The surface this binder covers is a patchwork of strands and loops, with a stretch rich in prolines and aromatic rings and a scattering of charged side chains. It belongs to a TNFR-Cys domain-containing protein from Agaricomycetidae, and the sequence may be just one domain of that protein. All structures and outcomes here come from computer prediction, and none has been checked by experiment.

Target sequence: MCYREVHCTKHSCGHETPQSERRVDCGSARCRYSEAHDSSCKTCPSSCKQWLRPPQMIATATSKTPCTHCRR

The starting design, a helical minibinder of 90 residues: SEEDIMRELEEALEEARRSKRGVVRVVRAYIRWARRNPAVHPRDIRNLRRLLREIRRSSYGEAARVLRKYARRLSRPLATYIRDVADFLS

Predicted starting complex, target first:
């Protein structure tokens, strides 16, 4: 399945906040969200996945301050 | 395992196309995923549990609206996924 890769900042409280994201293409012709999916497909939605997997969160930066939720 | 959660999520999404039981299964599986992810804030877990409670009390016809309501209360990556589910139902 296609998914979103989320690049996060890890805060001093241990929580992460999203900074940017990109879609990762699974390359499957059987996934509606993939560029490999045939736009002329006649068997959607029954033959094709119509959803994404949950986001993959990756810490790519750090911060010495707590996240906004912990500061509140 | 994470593989088990992904399999359940996929099966639940197929069921959600045609029944509220599937929508309940989707939200439950998503909470299982969220609880295993250290990047997910406890506040988001609480809001997902509230979402689950309201989905259980709502009709199938209301499910997309309830999902979009709670998406506004979630951190962006989680909100985006919940809106995608609501769009899938619409």
């Amino acid at each position: 399945m296609c998914y979103r890769e989320v690049h996060c900042t890890k805060h001093s409280c241990g929580h992460e906040t999203p900074q940017s994201e990109r879609r990762v293409d699974c390359g499957s012709a059987r996934c509606r969200y993939s560029e490999a999916h045939d736009s002329s497909c006649k068997t959607c939605p029954s033959s094709c996945k119509q959803w994404l997997r949950p986001p993959q969160m990756i810490a790519t930066a750090t911060s010495k301050t707590p996240c906004t939720h912990c500061r509140r | 395992s994470e593989e088990d959660i992904m399999r359940e999520l996929e099966e639940a999404l197929e069921e959600a196309r045609r029944s509220k039981r599937g929508v309940v299964r989707v939200v439950r599986a998503y909470i299982r995923w969220a609880r295993r992810n250290p990047a997910v804030h406890p506040r988001d877990i609480r809001n997902l549990r509230r979402l689950l409670r309201e989905i259980r009390r709502s009709s199938y016809g209301e499910a997309a609206r309830v999902l979009r309501k709670y998406a506004r209360r979630l951190s962006r990556p989680l909100a985006t996924y919940i809106r995608d589910v609501a769009d899938f139902l619409s």

At the outset, the binder's first helix lies against the target's P45, K49, W51 and P54, and its second meets P54 and P55. The following loop and third helix reach the target's H15, E16, M57 and H69, while the fifth helix spans its R4, V6, P18, E21 and much of the stretch from Q50 to M57. Every substitution is made in the binder, on the current lead, which at first is the starting design.

With R to K at position 17, the variant is predicted to be about as good a binder as the current lead. In the first helix, arginine rests against the target's P45, whereas lysine hydrogen bonds to that proline's backbone. One long, positive side chain seems to stand in for another, and the lead keeps R17.

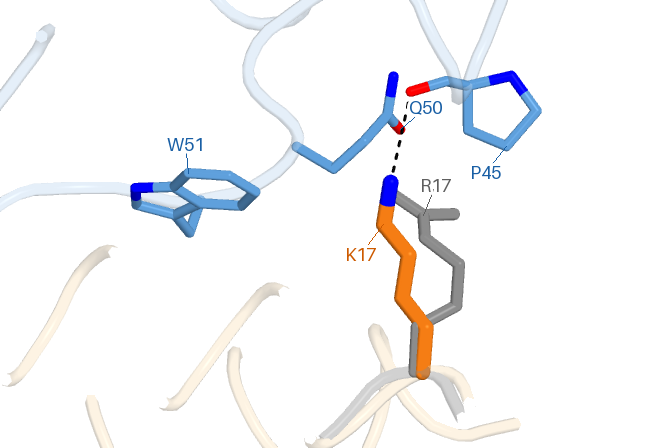
R to K at position 17 near the target's P45, Q50 and W51, with the old side chain gray, the new one orange and target residues blue. The close-ups each come from a single predicted structure, whose polar contacts are dashed; the text goes by what most predictions agree on, which may be fewer bonds.

Predicted binding with R to A at position 17 holds. Alanine is too short to reach the target's P45 and makes no lasting contact. Taken with the lysine result, this suggests that the position contributes little, and the lead is unchanged.

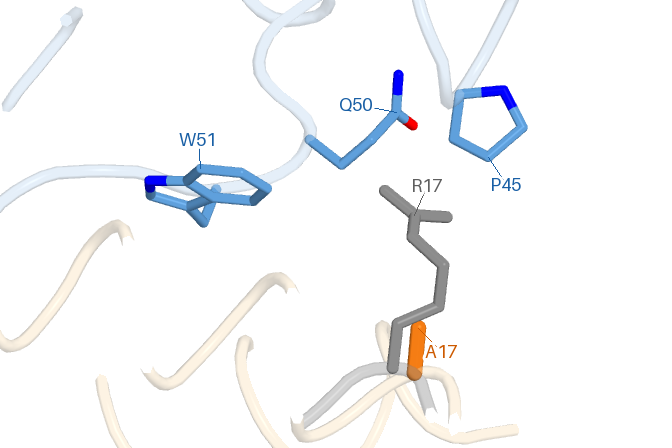
R to A at position 17, shown with the target's P45, Q50 and W51.

D to N at position 84 renders the binder stickier toward the target in the model. This fifth-helix aspartate forms a salt bridge with the target's R4. Asparagine gives that up, lies against the target's L52 and hydrogen bonds to its backbone and to the target's Y33. Elsewhere, the binder's R17 gains contact with the target's W51, and its Y81 loses a hydrogen bond to the L52 backbone.

An amide can donate hydrogen bonds as well as accept them, and is easier to bury than a charge, which may explain why it beats the salt bridge. This variant becomes the current lead.

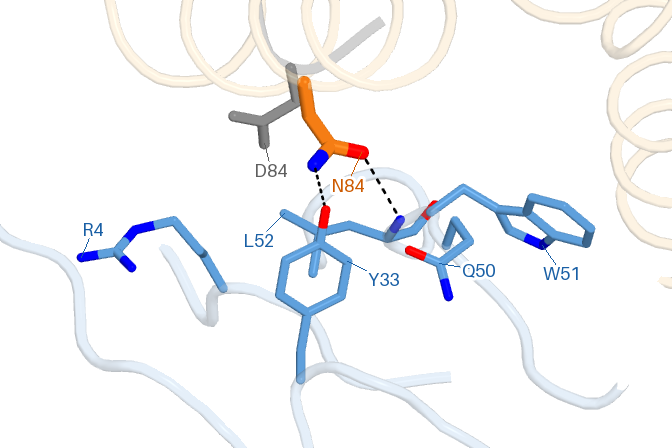
D to N at position 84, shown with the target's R4, Y33, Q50, W51 and L52.

After L to W at position 13 together with Y to F at position 30, the binder is expected to hold the target more tightly than the current lead does. In the first helix, leucine touches only the target's W51, while the broader tryptophan also covers its Y33 and L52. In the second, phenylalanine keeps tyrosine's contact with the target's P54 and adds P55. The binder's M6 and L9 now meet W51 as E14 leaves it, and its R17 trades backbone hydrogen bonds for packing against the target's P45.

More nonpolar surface is probably buried, though neither substitution can be credited alone. Both are carried forward.

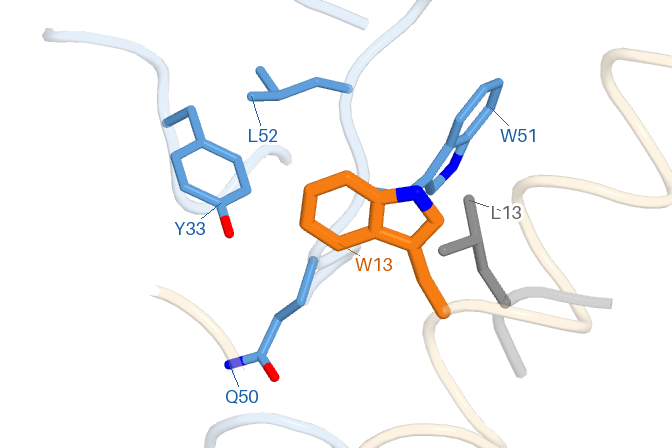
L to W at position 13, shown with the target's Y33, Q50, W51 and L52.

The variant with P to M at position 77 is predicted to be a worse binder than the current lead. This fifth-helix proline nestles among the target's V6, P18, P55 and M57, and methionine retains only M57. The binder's F30 and H41 also lose the target's P55 and H15, respectively. A long, flexible chain seems a poor match for this snug site, so proline stays.

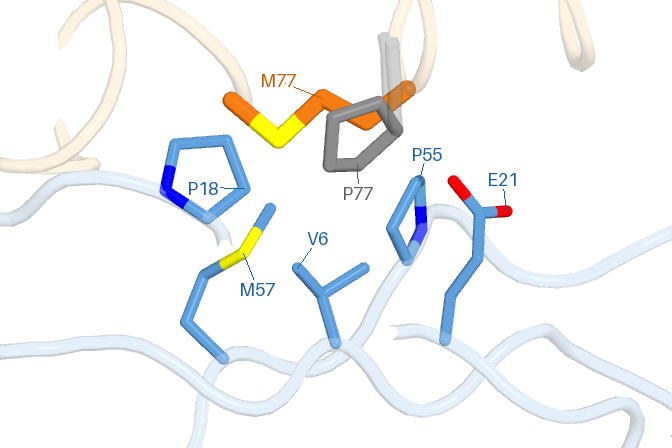
P to M at position 77, shown with the target's V6, P18, E21, P55 and M57.

Modelled binding with E to Q at position 62 is essentially unchanged. Neither side chain makes lasting contact with the target from this spot in the fourth helix, so removing the charge has little to act on. The lead keeps E62.

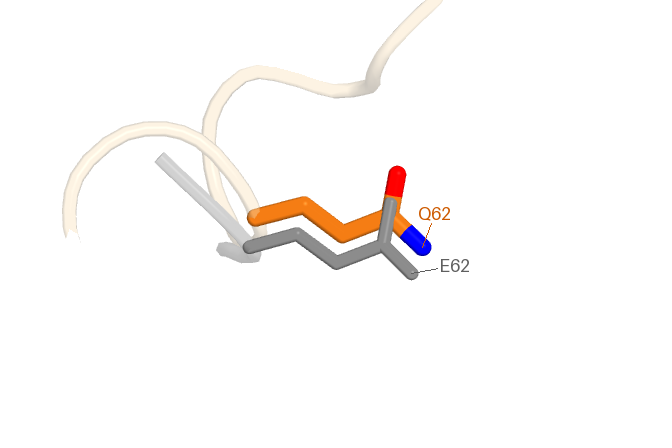
E to Q at position 62, with no target residue close enough to be drawn.

L to F at position 9 leaves the binder no more or less sticky toward the target in the prediction. Both side chains sit against the target's W51 and P54 from the first helix. Nearby, the binder's M6 picks up the target's R53, and its E10 stops packing against K49. The larger ring finds no new partner, and leucine is retained.

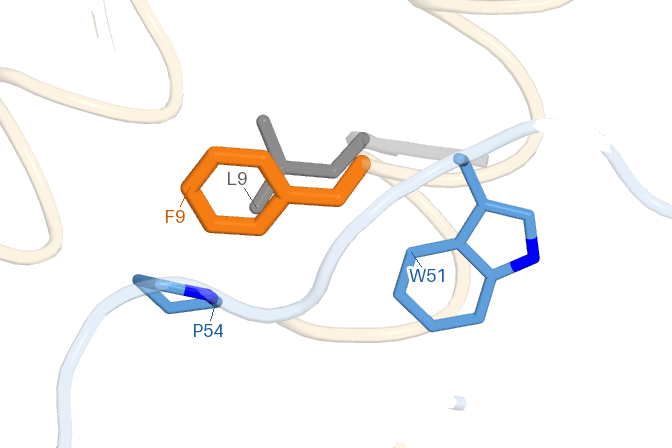
L to F at position 9, shown with the target's W51 and P54.

After A to L at position 39 and F to Y at position 88, the binder is expected to grip the target far more loosely than the current lead does. In the loop, alanine touches the target's E16 and M57, but leucine keeps only E16. In the fifth helix, tyrosine meets the target's Q50 just as phenylalanine does. The binder's N37 and P77 both lose M57, and its R17 loses P45. Crowding at the loop is a plausible cause, but the two substitutions are not separated here, and both are dropped.

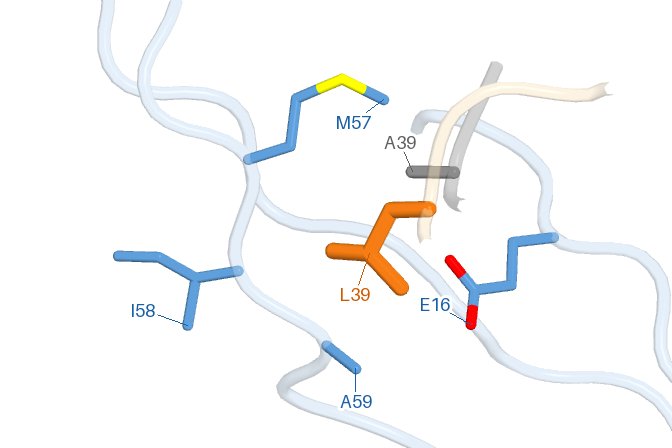
A to L at position 39, shown with the target's E16, M57, I58 and A59.

With A to Y at position 39, the variant is a worse predicted binder than the current lead. Tyrosine keeps the target's E16 and reaches its K10, but gives up M57, as do the binder's W33 and N37. Since this substitution is made alone, it supports the idea that bulk here pushes the loop away from M57. Alanine remains.

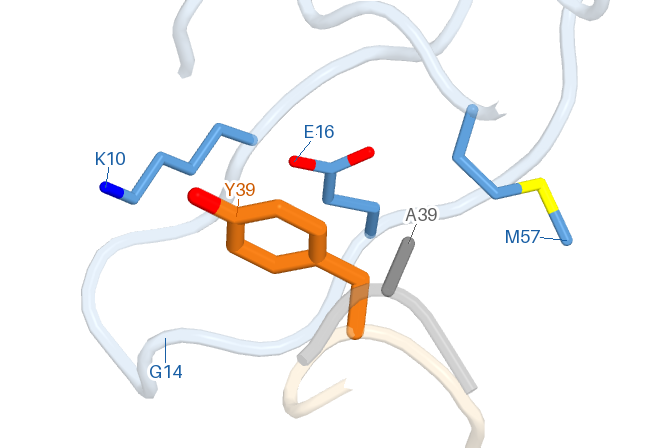
A to Y at position 39, shown with the target's K10, G14, E16 and M57.

Computed binding with R to Y at position 76 worsens. This fifth-helix arginine lies against the target's E21, and tyrosine keeps that contact while adding a hydrogen bond to it and packing against P18. However, the binder's W13, F30 and N37 lose the target's Y33, P55 and M57, respectively. Those losses, and perhaps the missing positive charge beside E21, appear to outweigh the local gain. The lead keeps R76.

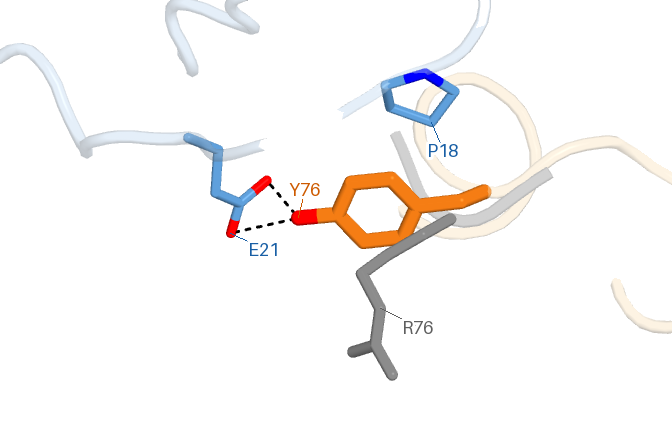
R to Y at position 76, shown with the target's P18 and E21.

R to F at position 43, combined with P to V at position 77, makes the binder less sticky toward the target in the model. The third-helix arginine rests on the target's H69, whereas phenylalanine finds no stable partner. Valine, compact like proline, preserves the contacts with the target's V6, P18, P55 and M57, although the binder's F30 slips off P55 and its E10 packs less against K49. Either substitution could be responsible, and neither is kept.

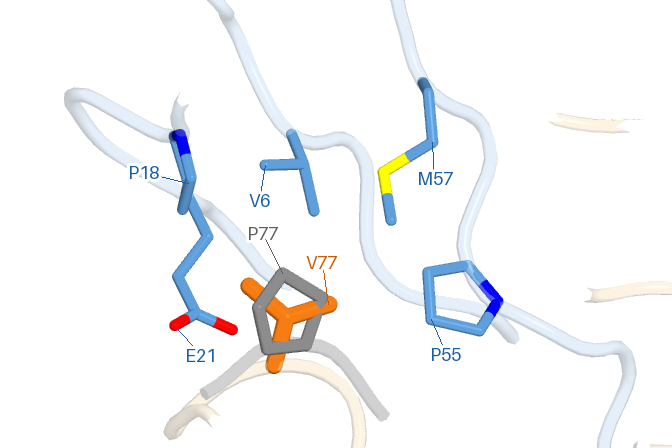
P to V at position 77, shown with the target's V6, P18, E21, P55 and M57.

After L to I at position 9 and A to K at position 39, the binder is predicted to hold on more loosely than the current lead. Isoleucine keeps leucine's contacts with the target's W51 and P54. Lysine retains the target's E16 and M57, adds I58 and A59, and forms a salt bridge with E16. Yet the binder's W33 and N37 lose M57.

The blame cannot be assigned with certainty, but every larger residue tried at position 39 coincides with N37 leaving M57. Both substitutions are set aside.

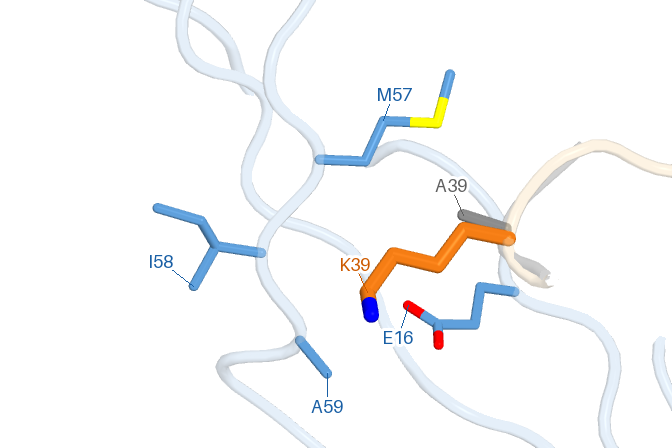
A to K at position 39, shown with the target's E16, M57, I58 and A59.

The variant with F to Q at position 30 is predicted to be a far worse binder than the current lead. Phenylalanine covers the target's P54 and P55, while glutamine only grazes P54. The first helix also changes partners: the binder's M6 and L9 leave the target's W51, and new contacts appear, including a salt bridge from the binder's E2 to the target's R53. Proline rings pack well against aromatic faces, which a polar amide probably cannot replace. F30 stays.

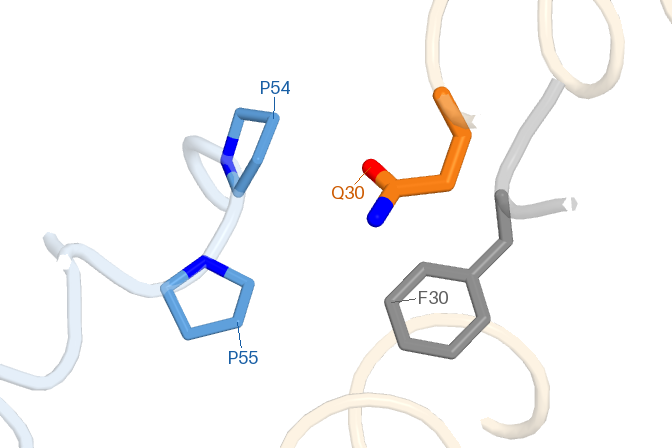
F to Q at position 30, shown with the target's P54 and P55.

Predicted binding with Y to R at position 81 worsens sharply. In the current lead, this fifth-helix tyrosine lies along the target's L52, R53 and P54 and hydrogen bonds to the L52 backbone. With arginine, the model cannot place the binder reliably, so no new contacts can be described. Losing the ring and putting a positive charge near the target's R53 may both hurt. Tyrosine is retained.

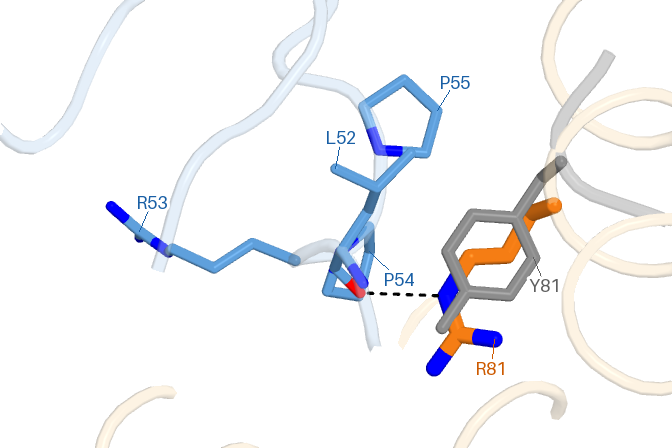
Y to R at position 81, shown with the target's L52, R53, P54 and P55.

Y to F at position 81 renders the binder far less sticky toward the target in the model. Phenylalanine still meets the target's R53 and P54, but loses both the packing and the hydrogen bond at L52. The binder's M6 and L9 come off the target's W51, while its E14 returns there and its R17 regains backbone hydrogen bonds. Only a hydroxyl has been removed, suggesting that this group helps seat the whole binder. The lead keeps Y81.

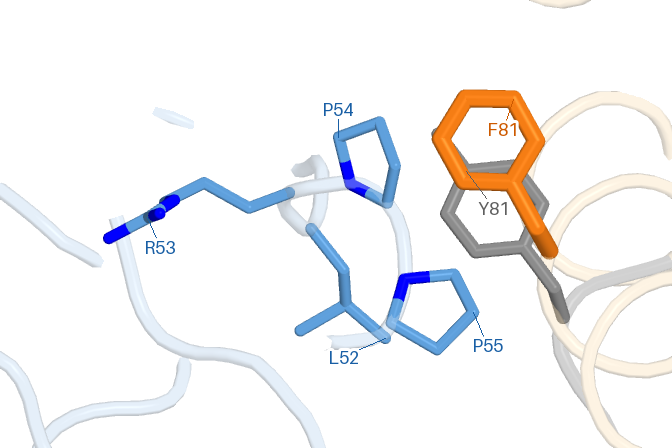
Y to F at position 81, shown with the target's L52, R53, P54 and P55.

After F to S at position 88, the binder is expected to hold the target more tightly than the current lead does. Phenylalanine rests against the target's Q50, whereas serine just brushes Q50 and Y33. The binder's W33 loses the target's M57, and its E10 loses packing against K49, so the contacts do not explain the gain. A small polar residue may simply suit this edge better. This variant becomes the current lead.

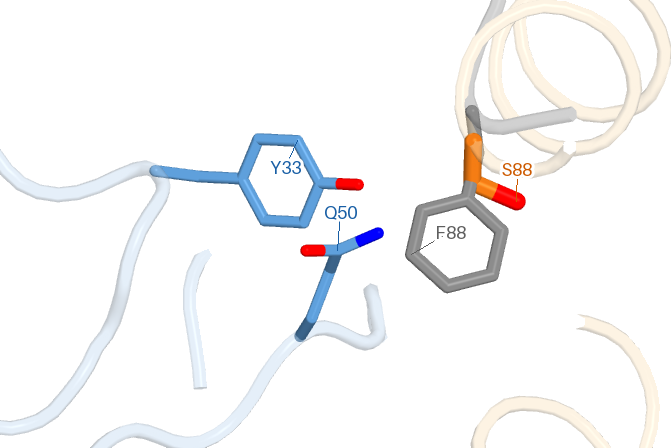
F to S at position 88, shown with the target's Y33 and Q50.

With E to W at position 10, the variant is predicted to be a worse binder than the current lead. This first-helix glutamate touches the target's W51 and forms a salt bridge with its K49. Tryptophan keeps only the W51 contact, so the lost charge pair is the likely cost. E10 stays.

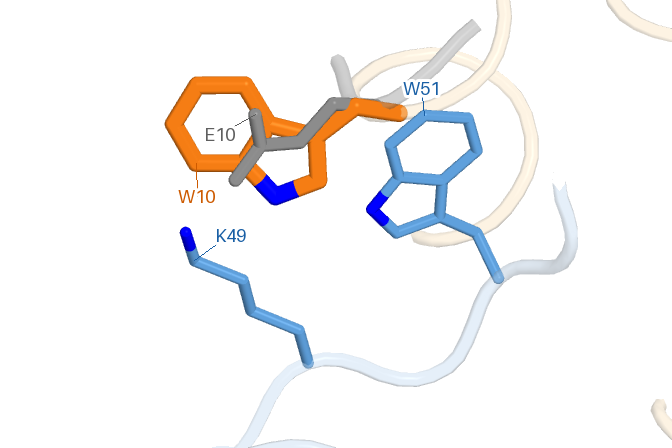
E to W at position 10, shown with the target's K49 and W51.

Modelled binding with N to I at position 37 holds. Both side chains touch the target's M57 from the loop, although with isoleucine the binder's F30 loses the target's P55. The more hydrophobic residue brings no evident benefit, and asparagine is kept.

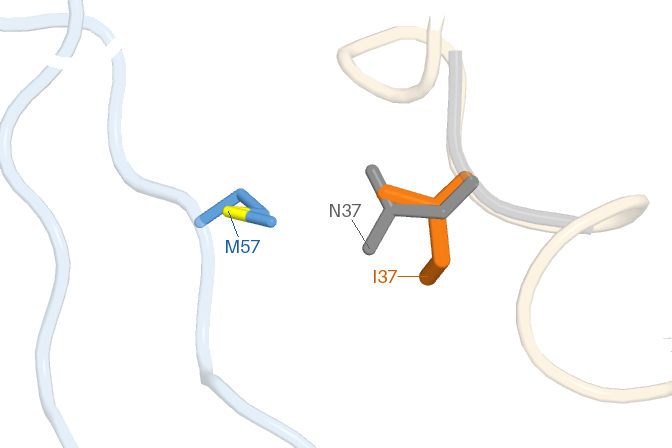
N to I at position 37, shown with the target's M57.

The best design overall carries L to W at position 13, Y to F at position 30, D to N at position 84 and F to S at position 88. It is predicted to bind far better than the starting design, and its interface is modelled with confidence.

Final sequence: SEEDIMRELEEAWEEARRSKRGVVRVVRAFIRWARRNPAVHPRDIRNLRRLLREIRRSSYGEAARVLRKYARRLSRPLATYIRNVADSLS

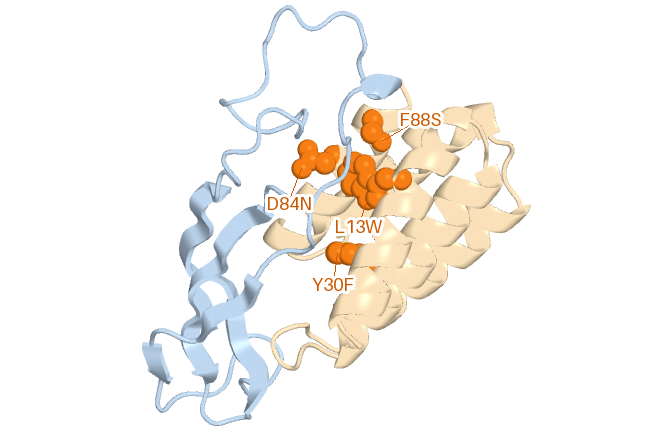
The whole final complex, with the target pale blue, the binder pale orange and the side chains that differ from the start as orange spheres.

The predictions favor a binder that covers the target's stretch from W51 to P55 with nonpolar and aromatic side chains. On the binder, that means M6 and a leucine or phenylalanine at position 9 against W51 and P54, and the rings of F30 and W33 over the prolines. W13, which arrived together with F30, extends this cover to the target's Y33 and L52. The favored polar groups are a tyrosine at position 81 with its hydroxyl on the target's L52 backbone, a neutral amide at position 84 beside L52, and a glutamate at position 10 facing K49.

Around the target's M57, the predictions favor compact residues, with alanine at binder position 39 and proline at 77. They also prefer serine to phenylalanine at position 88 and support keeping the arginine at 76 and, less certainly, the one at 43. Positions 17, 37 and 62 tolerate the substitutions tried. The changes they argue against are bulk at position 39, a long chain at 77, a polar amide at 30, and loss of the charge at 10 or the hydroxyl at 81.